# Interface edits in a nanobody against a biotin/lipoyl attachment protein

The target, a biotin/lipoyl attachment protein: MTVSIQMAGNLWKVHVKAGDQIEKGQEVAILESMKMEIPIVADRSGIVKEVKKKEGDFVNEGDVLLELSNSTQ

The starting nanobody, numbered sequentially along its chain: QVQLQESGGGLVQAGGSLRLSCAASGSISSNTIMGWYRQAPGKQRELVAVIYKGRTGTADSVKGRFTISRDNAKNTVYLQMDSLRPEDTAVYYCNAIVIGATVEKYWGQGTQVTVSS

Co-folded model of the target and the binder:
């Protein structure tokens, strides 16, 4: 399971780390695109297994930001 | 669900202007990112303008020439294109990213803009 980038930009802030529980609709990062701050939200719940990008990375639409291990009940 | 319909494309001479419209069916919230992309033949689709929560941005290649705006009462987004150049020739696509409990992305069918030299 993954959380992906929806548009190109620079990854300005990442709010989560491996081991964190995240919820559907939670803001997990901030993308800077065309000098605007664009929220990246999780479209699913789960525990973060790995954060695939770091602050300062340029990212493209479709890039994986988070790999999730499972969903919490 | 959101459906997007572009209009306003056409043939124009260099230096001219066009205004593109993107009418949305369905509700566009304040937490919706609206944008214009373009794709020229043989090139990758590129973002040219974006509007989100009243803030706007444009690509460097069109800075000072293109302006994005939004009319919430009409559920419509506009791209005013001034000082058009032959390199602006492309299919222009409206895009919406609706952020809620899910993230849903929607595209229009595209409208052709052709700028003759």
């Amino acid at each position: 399971m993954t959380v992906s980038i929806q548009m190109a930009g620079n990854l300005w802030k990442v709010h989560v780390k491996a081991g964190d529980q995240i919820e559907k609709g939670q803001e997990v990062a901030i993308l800077e695109s065309m000098k605007m701050e664009i929220p990246i939200v999780a479209d699913r719940s789960g525990i973060v297994k790995e954060v695939k990008k770091k602050e300062g990375d340029f990212v493209n639409e479709g890039d994986v930001l988070l790999e999730l291990s499972n969903s919490t009940q | 669900q959101v459906q997007l319909q572009e209009s306003g494309g056409g043939l124009v001479q260099a230096g001219g202007s066009l205004r593109l419209s993107c009418a949305a069916s369905g509700s566009i919230s304040s937490n919706t990112i609206m944008g214009w992309y373009r794709q020229a033949p043989g090139k990758q689709r590129e973002l040219v303008a974006v509007i989100y929560k009243g803030r706007t941005g444009t690509a460097d290649s069109v800075k000072g020439r293109f302006t994005i705006s939004r009319d919430n009462a009409k559920n419509t987004v506009y791209l005013q294109m001034d000082s058009l150049r032959p390199e602006d020739t492309a299919v222009y696509y409206c895009n919406a990213i609706v952020i809620g409990a899910t993230v849903e992305k929607y595209w229009g069918q595209g409208t052709q803009v052709t700028v003759s030299s």

All structures and binding outcomes described here were computed, not measured.

## CDR2 and CDR3 along the target's Pro39 strand

The Y52T+I97L variant was predicted to bind far worse than the starting design. In that design, Tyr52 of CDR2 rested on target Pro39, and Ile97 of CDR3 lay against target Gln6 and Met7. The variant could not be placed reliably on the target. Aromatic rings stack well on proline, so losing the ring was a plausible cause, although the two edits were not separated.

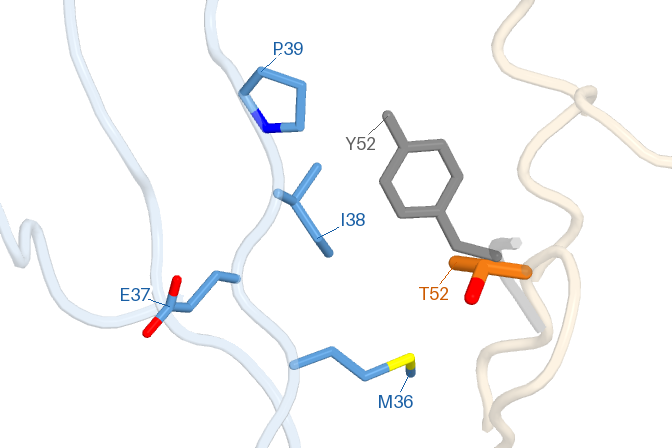
Y52T near target Ile38 and Pro39, with the old side chain in gray, the new one in orange and target residues in blue. Here and below, any dashes link polar atoms that lie close in one sampled model; the discussion ignores those that don't recur across predictions.

With I99L+A101K introduced in CDR3, predicted affinity rose. Ile99 had contacted target Val41, whereas Leu99 reached Pro39 as well, perhaps because leucine branches farther from the backbone. Lys101, like the alanine before it, only grazed target Lys24, Gly25, Ala42 and Asp43. Binder Val103 gained a contact with Asp43, while Ile33 lost target Met7 and Val50 lost target Met36. Both edits entered the parent sequence, the best design so far, against which each new variant was compared.

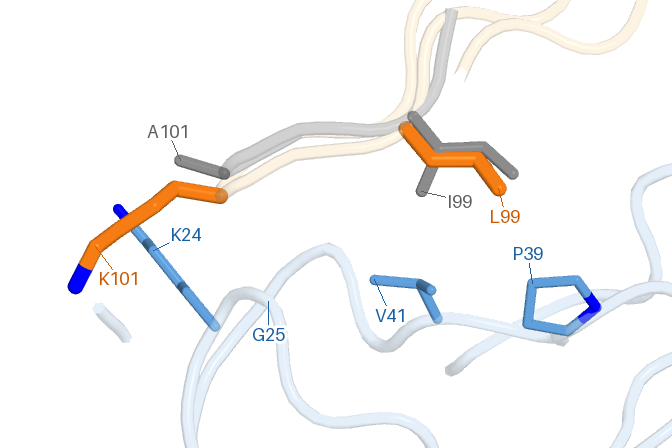
I99L and A101K beside target Lys24, Gly25, Pro39 and Val41.

Y52W+L99V left the nanobody a much weaker binder in the prediction. Trp52 kept the tyrosine's contacts with target Ile38 and Pro39 and added Met36, which binder Val50 also regained. The shorter Val99 held target Val41 but no longer reached Pro39. That lost reach, or a poor fit of the bulky indole, may have outweighed the additions.

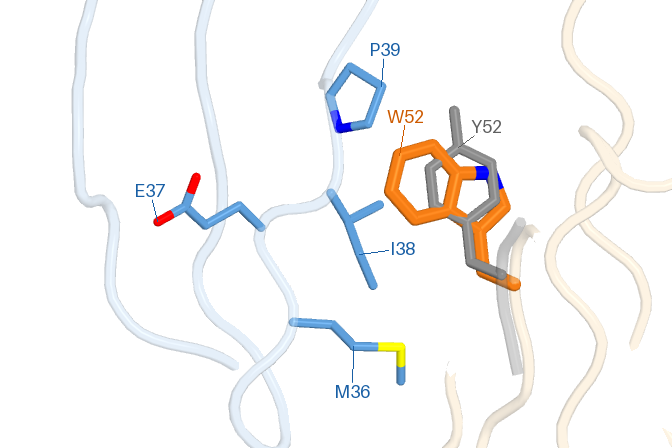
Y52W alongside the target strand from Met36 to Pro39.

## The CDR3 flank near target Gln6

Carrying V103I+K105H, the binder formed a modelled interaction far weaker than that of the parent sequence. Ile103 met the same target residues as valine had: Gln6, Val41 and Asp43. Lys105 had donated a hydrogen bond to the Gln6 backbone and formed a salt bridge with target Glu61, but His105 merely lay against Gln6. Histidine is shorter and mostly uncharged, which made the loss of these polar links the likeliest explanation.

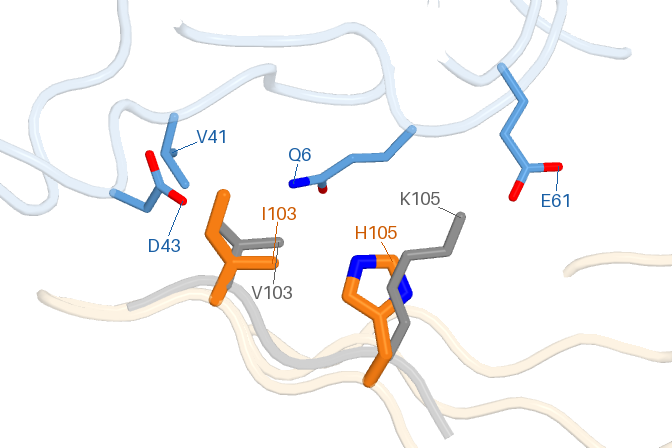
V103I and K105H with target Gln6, Val41, Asp43 and Glu61.

The G57S+K101R+V103F variant probably bound far worse, according to the prediction, and no dependable binding arrangement emerged. In the parent sequence, Gly57 of CDR2 skimmed target Met34 and Met36, Lys101 was peripheral, and Val103 sat against target Gln6, Val41 and Asp43. A phenyl ring may have been too large for the valine's site, though either accompanying edit could have contributed.

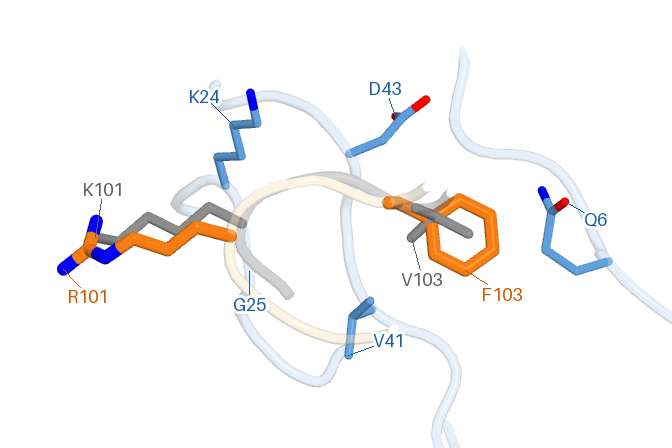
V103F and K101R near target Gln6, Lys24, Gly25, Val41 and Asp43.

With G57D+K101R+V103K introduced at the same positions, predicted affinity fell steeply, again without a trustworthy model of the complex. Aspartate would have brought a charge beside the target's two methionines, and lysine would have replaced a compact nonpolar contact with a long, charged chain. Because this variant and the previous one shared Arg101, that residue also remained a possible cause.

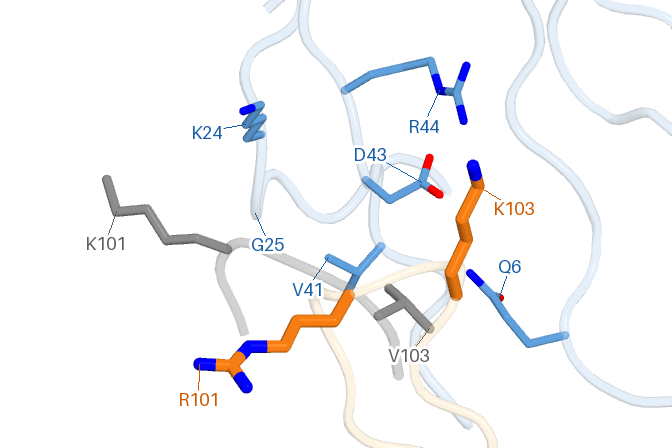
V103K and K101R, laid onto the parent's pose, near target Gln6, Lys24, Val41 and Asp43.

## CDR2 around the target's methionines

V50I+I51L+I97L made the nanobody a stronger predicted binder. Val50 of CDR2 had touched only target Met34, whereas Ile50 also reached Met7, Ser33 and Met36. Leu51 made no consistent contact, where isoleucine had brushed Met36. Leu97 stayed against target Gln6, and binder Val103 lost target Val41. Fuller packing among the flexible, nonpolar methionines was the most evident explanation, although it was not isolated. All three edits joined the parent sequence.

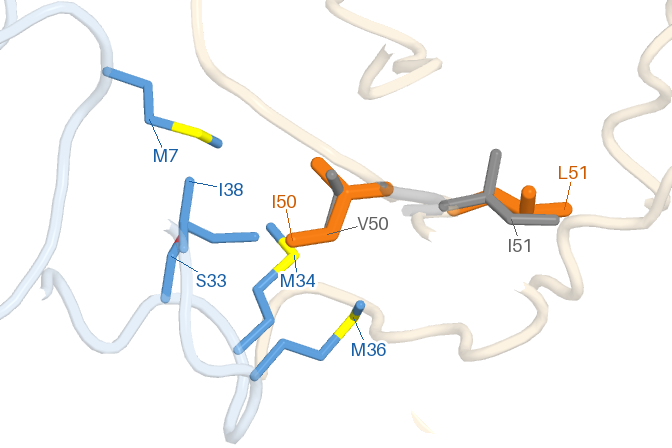
V50I and I51L with target Met7, Ser33, Met34, Met36 and Ile38.

Carrying G57K+V98I, the binder had a weaker computed interaction than the parent sequence. Lys57 lay against target Met34 and Met36, which glycine had only skimmed, while position 98 of CDR3 had no persistent contact before or after. The added contact did not explain the decline. A charge near nonpolar residues, or the loss of glycine's backbone freedom, may have been costly.

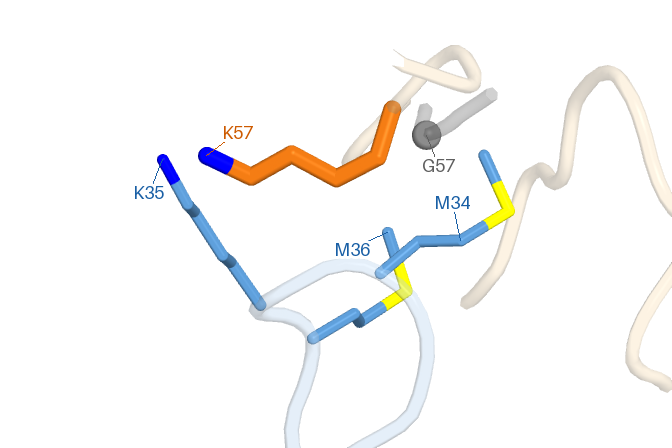
G57K beside target Met34, Lys35 and Met36.

The I50V+A59I variant was expected to bind worse. Returning to valine at position 50 preserved contact with target Met34 and Met36 but gave up Met7 and Ser33. Ile59 remained as marginal to Met34 as alanine had been. The result was consistent with a useful role for the extra carbon of Ile50, though a cost from Ile59 could not be excluded.

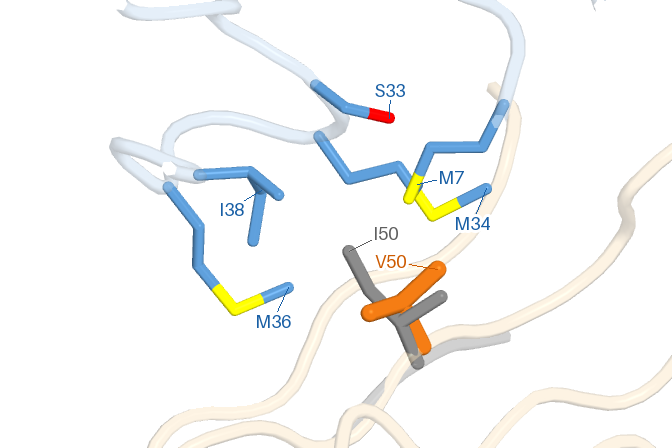
I50V facing target Met7, Ser33, Met34, Met36 and Ile38.

## The rim of the interface and neighbouring CDR3 contacts

With T58W+K101E introduced, modelled affinity dropped. Trp58 of CDR2 scarcely met target Met34, much like threonine, and Glu101 stayed at the fringe of target Lys24, Gly25, Ala42 and Asp43. Binder Ile50 lost target Ser33. The charge reversal might have been unfavorable near Asp43, but the positive Lys24 was also close, and the contacts did not settle the cause.

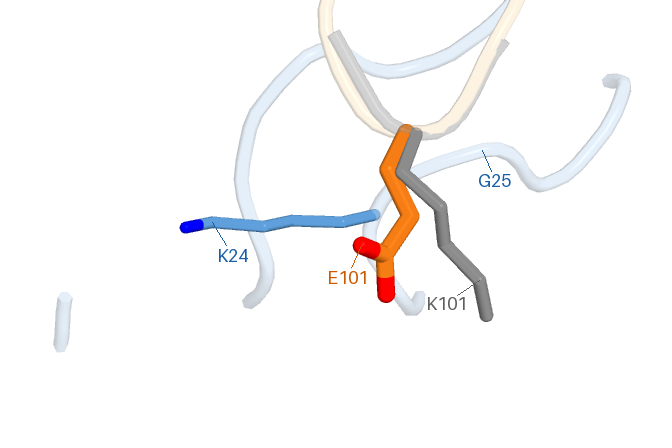
K101E near target Lys24 and Gly25.

A59V+L97M+V103S left the nanobody a far weaker binder by prediction. Met97 added target Met7 to the existing Gln6 contact, and Val59 stayed marginal to target Met34. Ser103 only brushed Gln6 and Asp43, against which valine had been seated. Binder Leu99 also lost target Val41, and Ile50 lost Ser33. The small, polar serine may have left this side of CDR3 poorly supported.

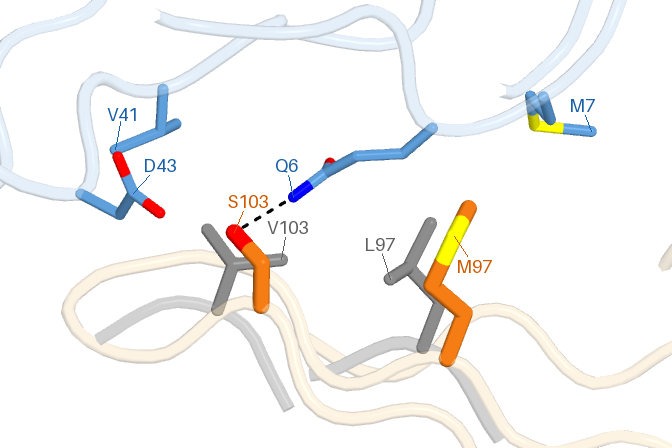
V103S and L97M with target Gln6, Met7, Val41 and Asp43.

Carrying R55K+T56E in CDR2, the binder formed a predicted interaction that roughly matched that of the parent sequence. Lys55 lay on target Met36 as arginine had, presumably through the aliphatic stretch that both possess. Glu56, like threonine, hardly met that residue. This edge appeared tolerant of the pair, but neither edit was retained.

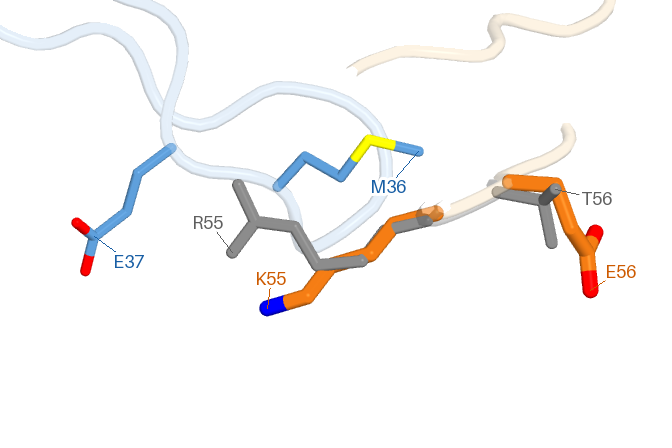
R55K and T56E next to target Met36 and Glu37.

## The nonpolar centre and its surroundings

The I50V+L97I+L99K variant was predicted to bind far worse, and it yielded no reliable docked structure. In the parent sequence, Ile50 filled the methionine patch, Leu97 met target Gln6, and Leu99 covered target Pro39 and Val41. Val50 and Ile97 had both been accommodated in earlier designs. Suspicion therefore fell mainly on Lys99, which would have put a charge on a nonpolar surface.

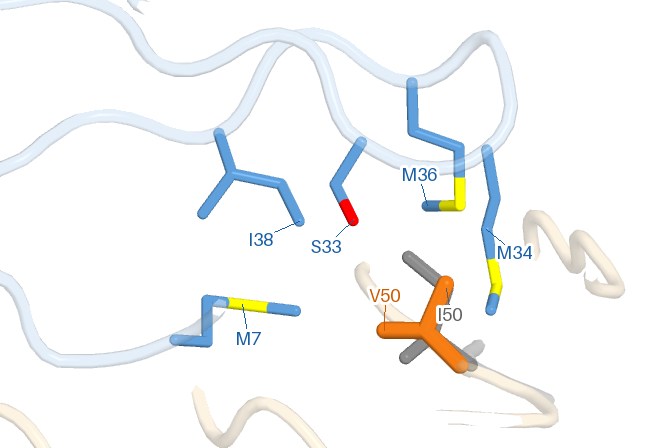
I50V near target Met7, Ser33, Met34, Met36 and Ile38.

With Y52M+T58V introduced, computed affinity fell. Tyr52 had spanned target Met36, Ile38 and Pro39, but Met52 kept only Ile38. Val58 remained at the margin of target Met34. A flexible nonpolar chain apparently could not replace the flat face that a ring presented to the proline.

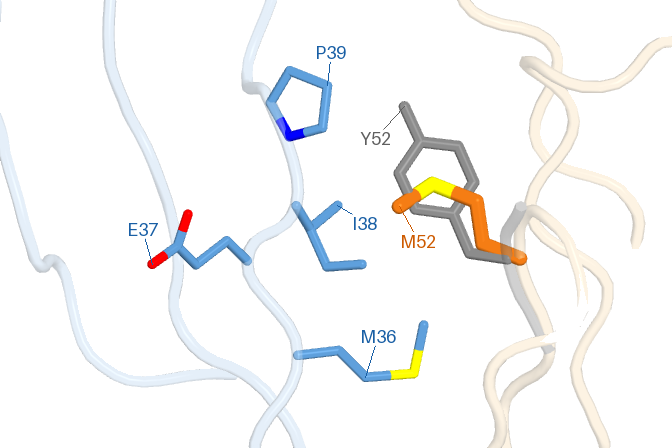
Y52M against the target strand from Met36 to Pro39.

I33V+I50V+K101Y left the nanobody about as good a binder in the model. Val50 again gave up target Met7 and Ser33, but Val33 of CDR1 picked up Met7 while keeping Ile38. Tyr101 settled against target Lys24, which lysine had only grazed, and contact with target Val41 passed from binder Leu99 to Val103. Gains and losses may have cancelled, and the parent sequence was kept.

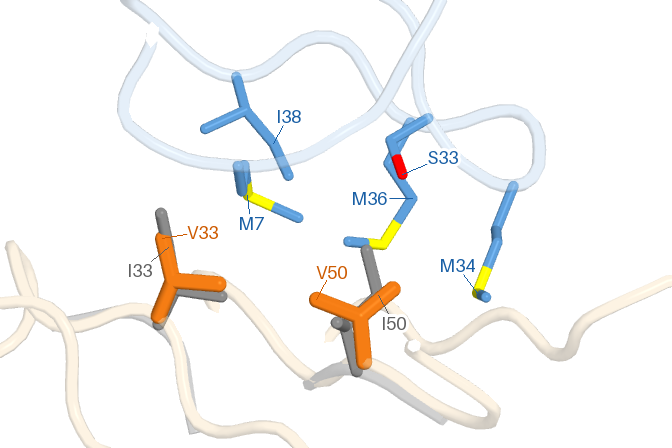
I50V and I33V with target Met7, Ser33, Met34, Met36 and Ile38.

Carrying I50V+T58Y+K101D, the binder had a predicted interaction much weaker than that of the parent sequence. Val50 lost target Met7 and Ser33, this time with no compensating contact. Tyr58 hardly reached target Met34, and Asp101 remained at the edge of the Lys24 and Asp43 loops. As with T58W+K101E, an aromatic residue at 58 accompanied an acidic one at 101, so their effects could not be told apart.

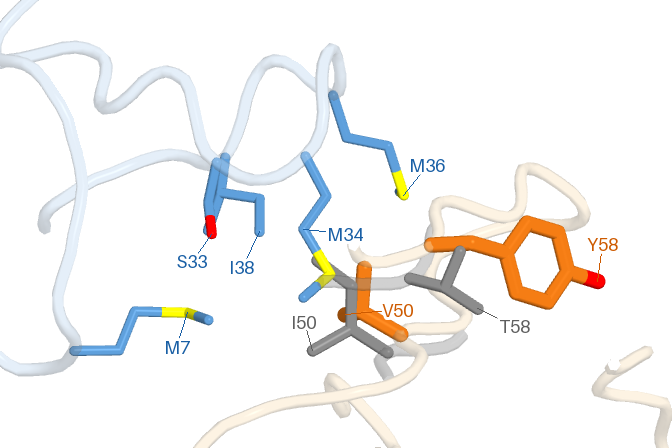
I50V and T58Y, shown with target Met7, Ser33, Met34, Met36 and Ile38.

The I33V+T56G variant probably bound better, according to the prediction. Val33 kept the isoleucine's contact with target Ile38, and Gly56, like threonine, lay just at the limit of target Met36. The changes appeared elsewhere: binder Ile50 gained Ile38, Val103 regained target Val41, and Arg55 left Met36. The two smaller residues may have let the loops settle more snugly. Both were adopted into the parent sequence.

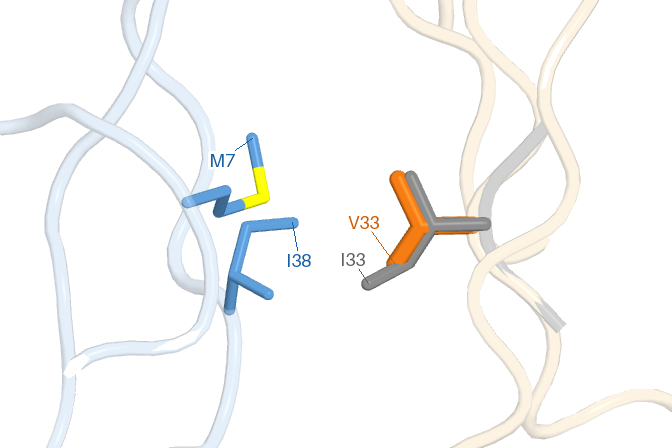
I33V beside target Met7 and Ile38.

With I50L+Y52F+T58V introduced, predicted affinity held about steady. Phe52 kept the tyrosine's contacts with target Ile38 and Pro39, suggesting that the ring mattered more than the hydroxyl. Leu50 retained the three target methionines but lost Ser33 and Ile38, Val58 stayed peripheral, and binder Val103 lost target Val41. The edits were not carried forward. Since Val58 was tolerated here, Met52 became the likelier liability in Y52M+T58V.

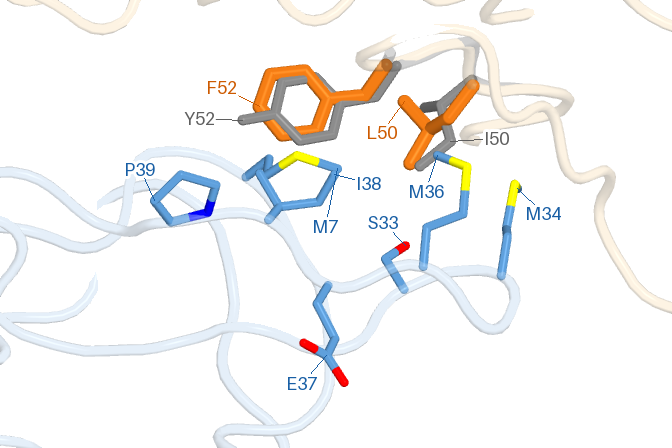
I50L and Y52F with target Met7, Met34, Met36, Ile38 and Pro39.

G57V+G100T+V103Q made the nanobody a far weaker predicted binder. Val57 lay against target Met34 and Met36, which glycine had skimmed, while Thr100 of CDR3 stayed marginal to target Gly25 and Val41. Gln103 kept target Gln6 and Val41 and hydrogen-bonded to the Val41 backbone, but lost Asp43. Binder Arg45 gained a salt bridge with target Glu61, and Tyr52 and Arg55 reached Met36. However, Ile50 lost target Ser33 and Ile38, and Leu97 lost Met7. Replacing two glycines with branched residues may have strained the loops, at a cost that the new bonds did not repay.

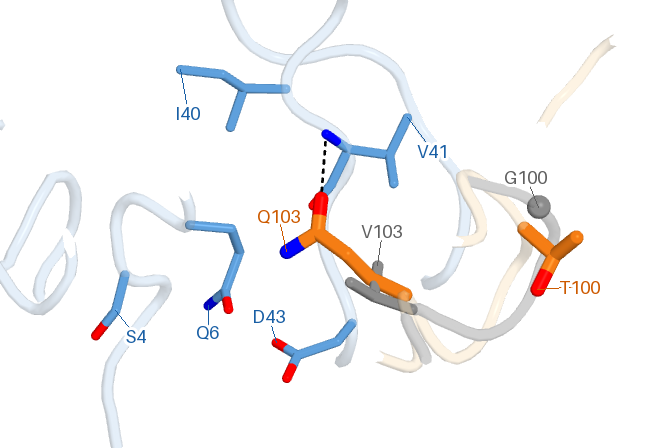
V103Q and G100T near target Ser4, Gln6, Ile40, Val41 and Asp43.

## The interface as a whole

The best design carried I33V+V50I+I51L+T56G+I97L+I99L+A101K. It was predicted to bind far better than the starting nanobody, with a confidently modelled interface.

Its sequence was: QVQLQESGGGLVQAGGSLRLSCAASGSISSNTVMGWYRQAPGKQRELVAILYKGRGGTADSVKGRFTISRDNAKNTVYLQMDSLRPEDTAVYYCNALVLGKTVEKYWGQGTQVTVSS

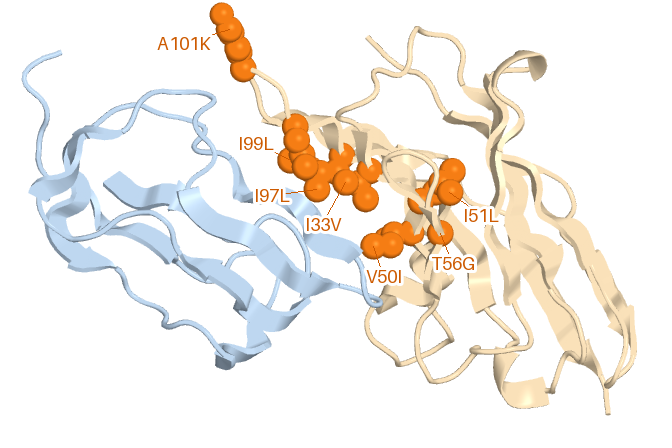
The final complex, with the target in pale blue, the binder in pale orange and side chains that differ from the start as orange spheres.

The predictions favored a largely nonpolar surface made of medium-sized side chains. Binder position 50 suited isoleucine, or leucine in one combination, against target Met7, Met34 and Met36. It was flanked by framework Leu47 on Met34 and Val33 on target Ile38. Position 52 favored a six-membered aromatic ring over Ile38 and Pro39. In CDR3, Leu97 covered target Gln6 and Met7, Leu99 rested on Pro39, and the compact Val103 fitted against Gln6, Val41 and Asp43. Lys105 supplied the polar anchor, linking to the Gln6 backbone and to target Glu61. Framework Lys63 remained near the like-charged target Lys35, a possible repulsion that went untested.

Because the edits came in groups, the evidence on what to avoid was indirect. Predicted binding declined in every variant that replaced Gly57, Val103 or Lys105. It also declined in those with threonine, methionine or tryptophan at 52, valine or lysine at 99, a large aromatic residue at 58, or an acidic residue or arginine at 101. Added contacts did not reliably help, and the predictions favored keeping the central packing and the lysine anchor intact over enlarging residues at the rim.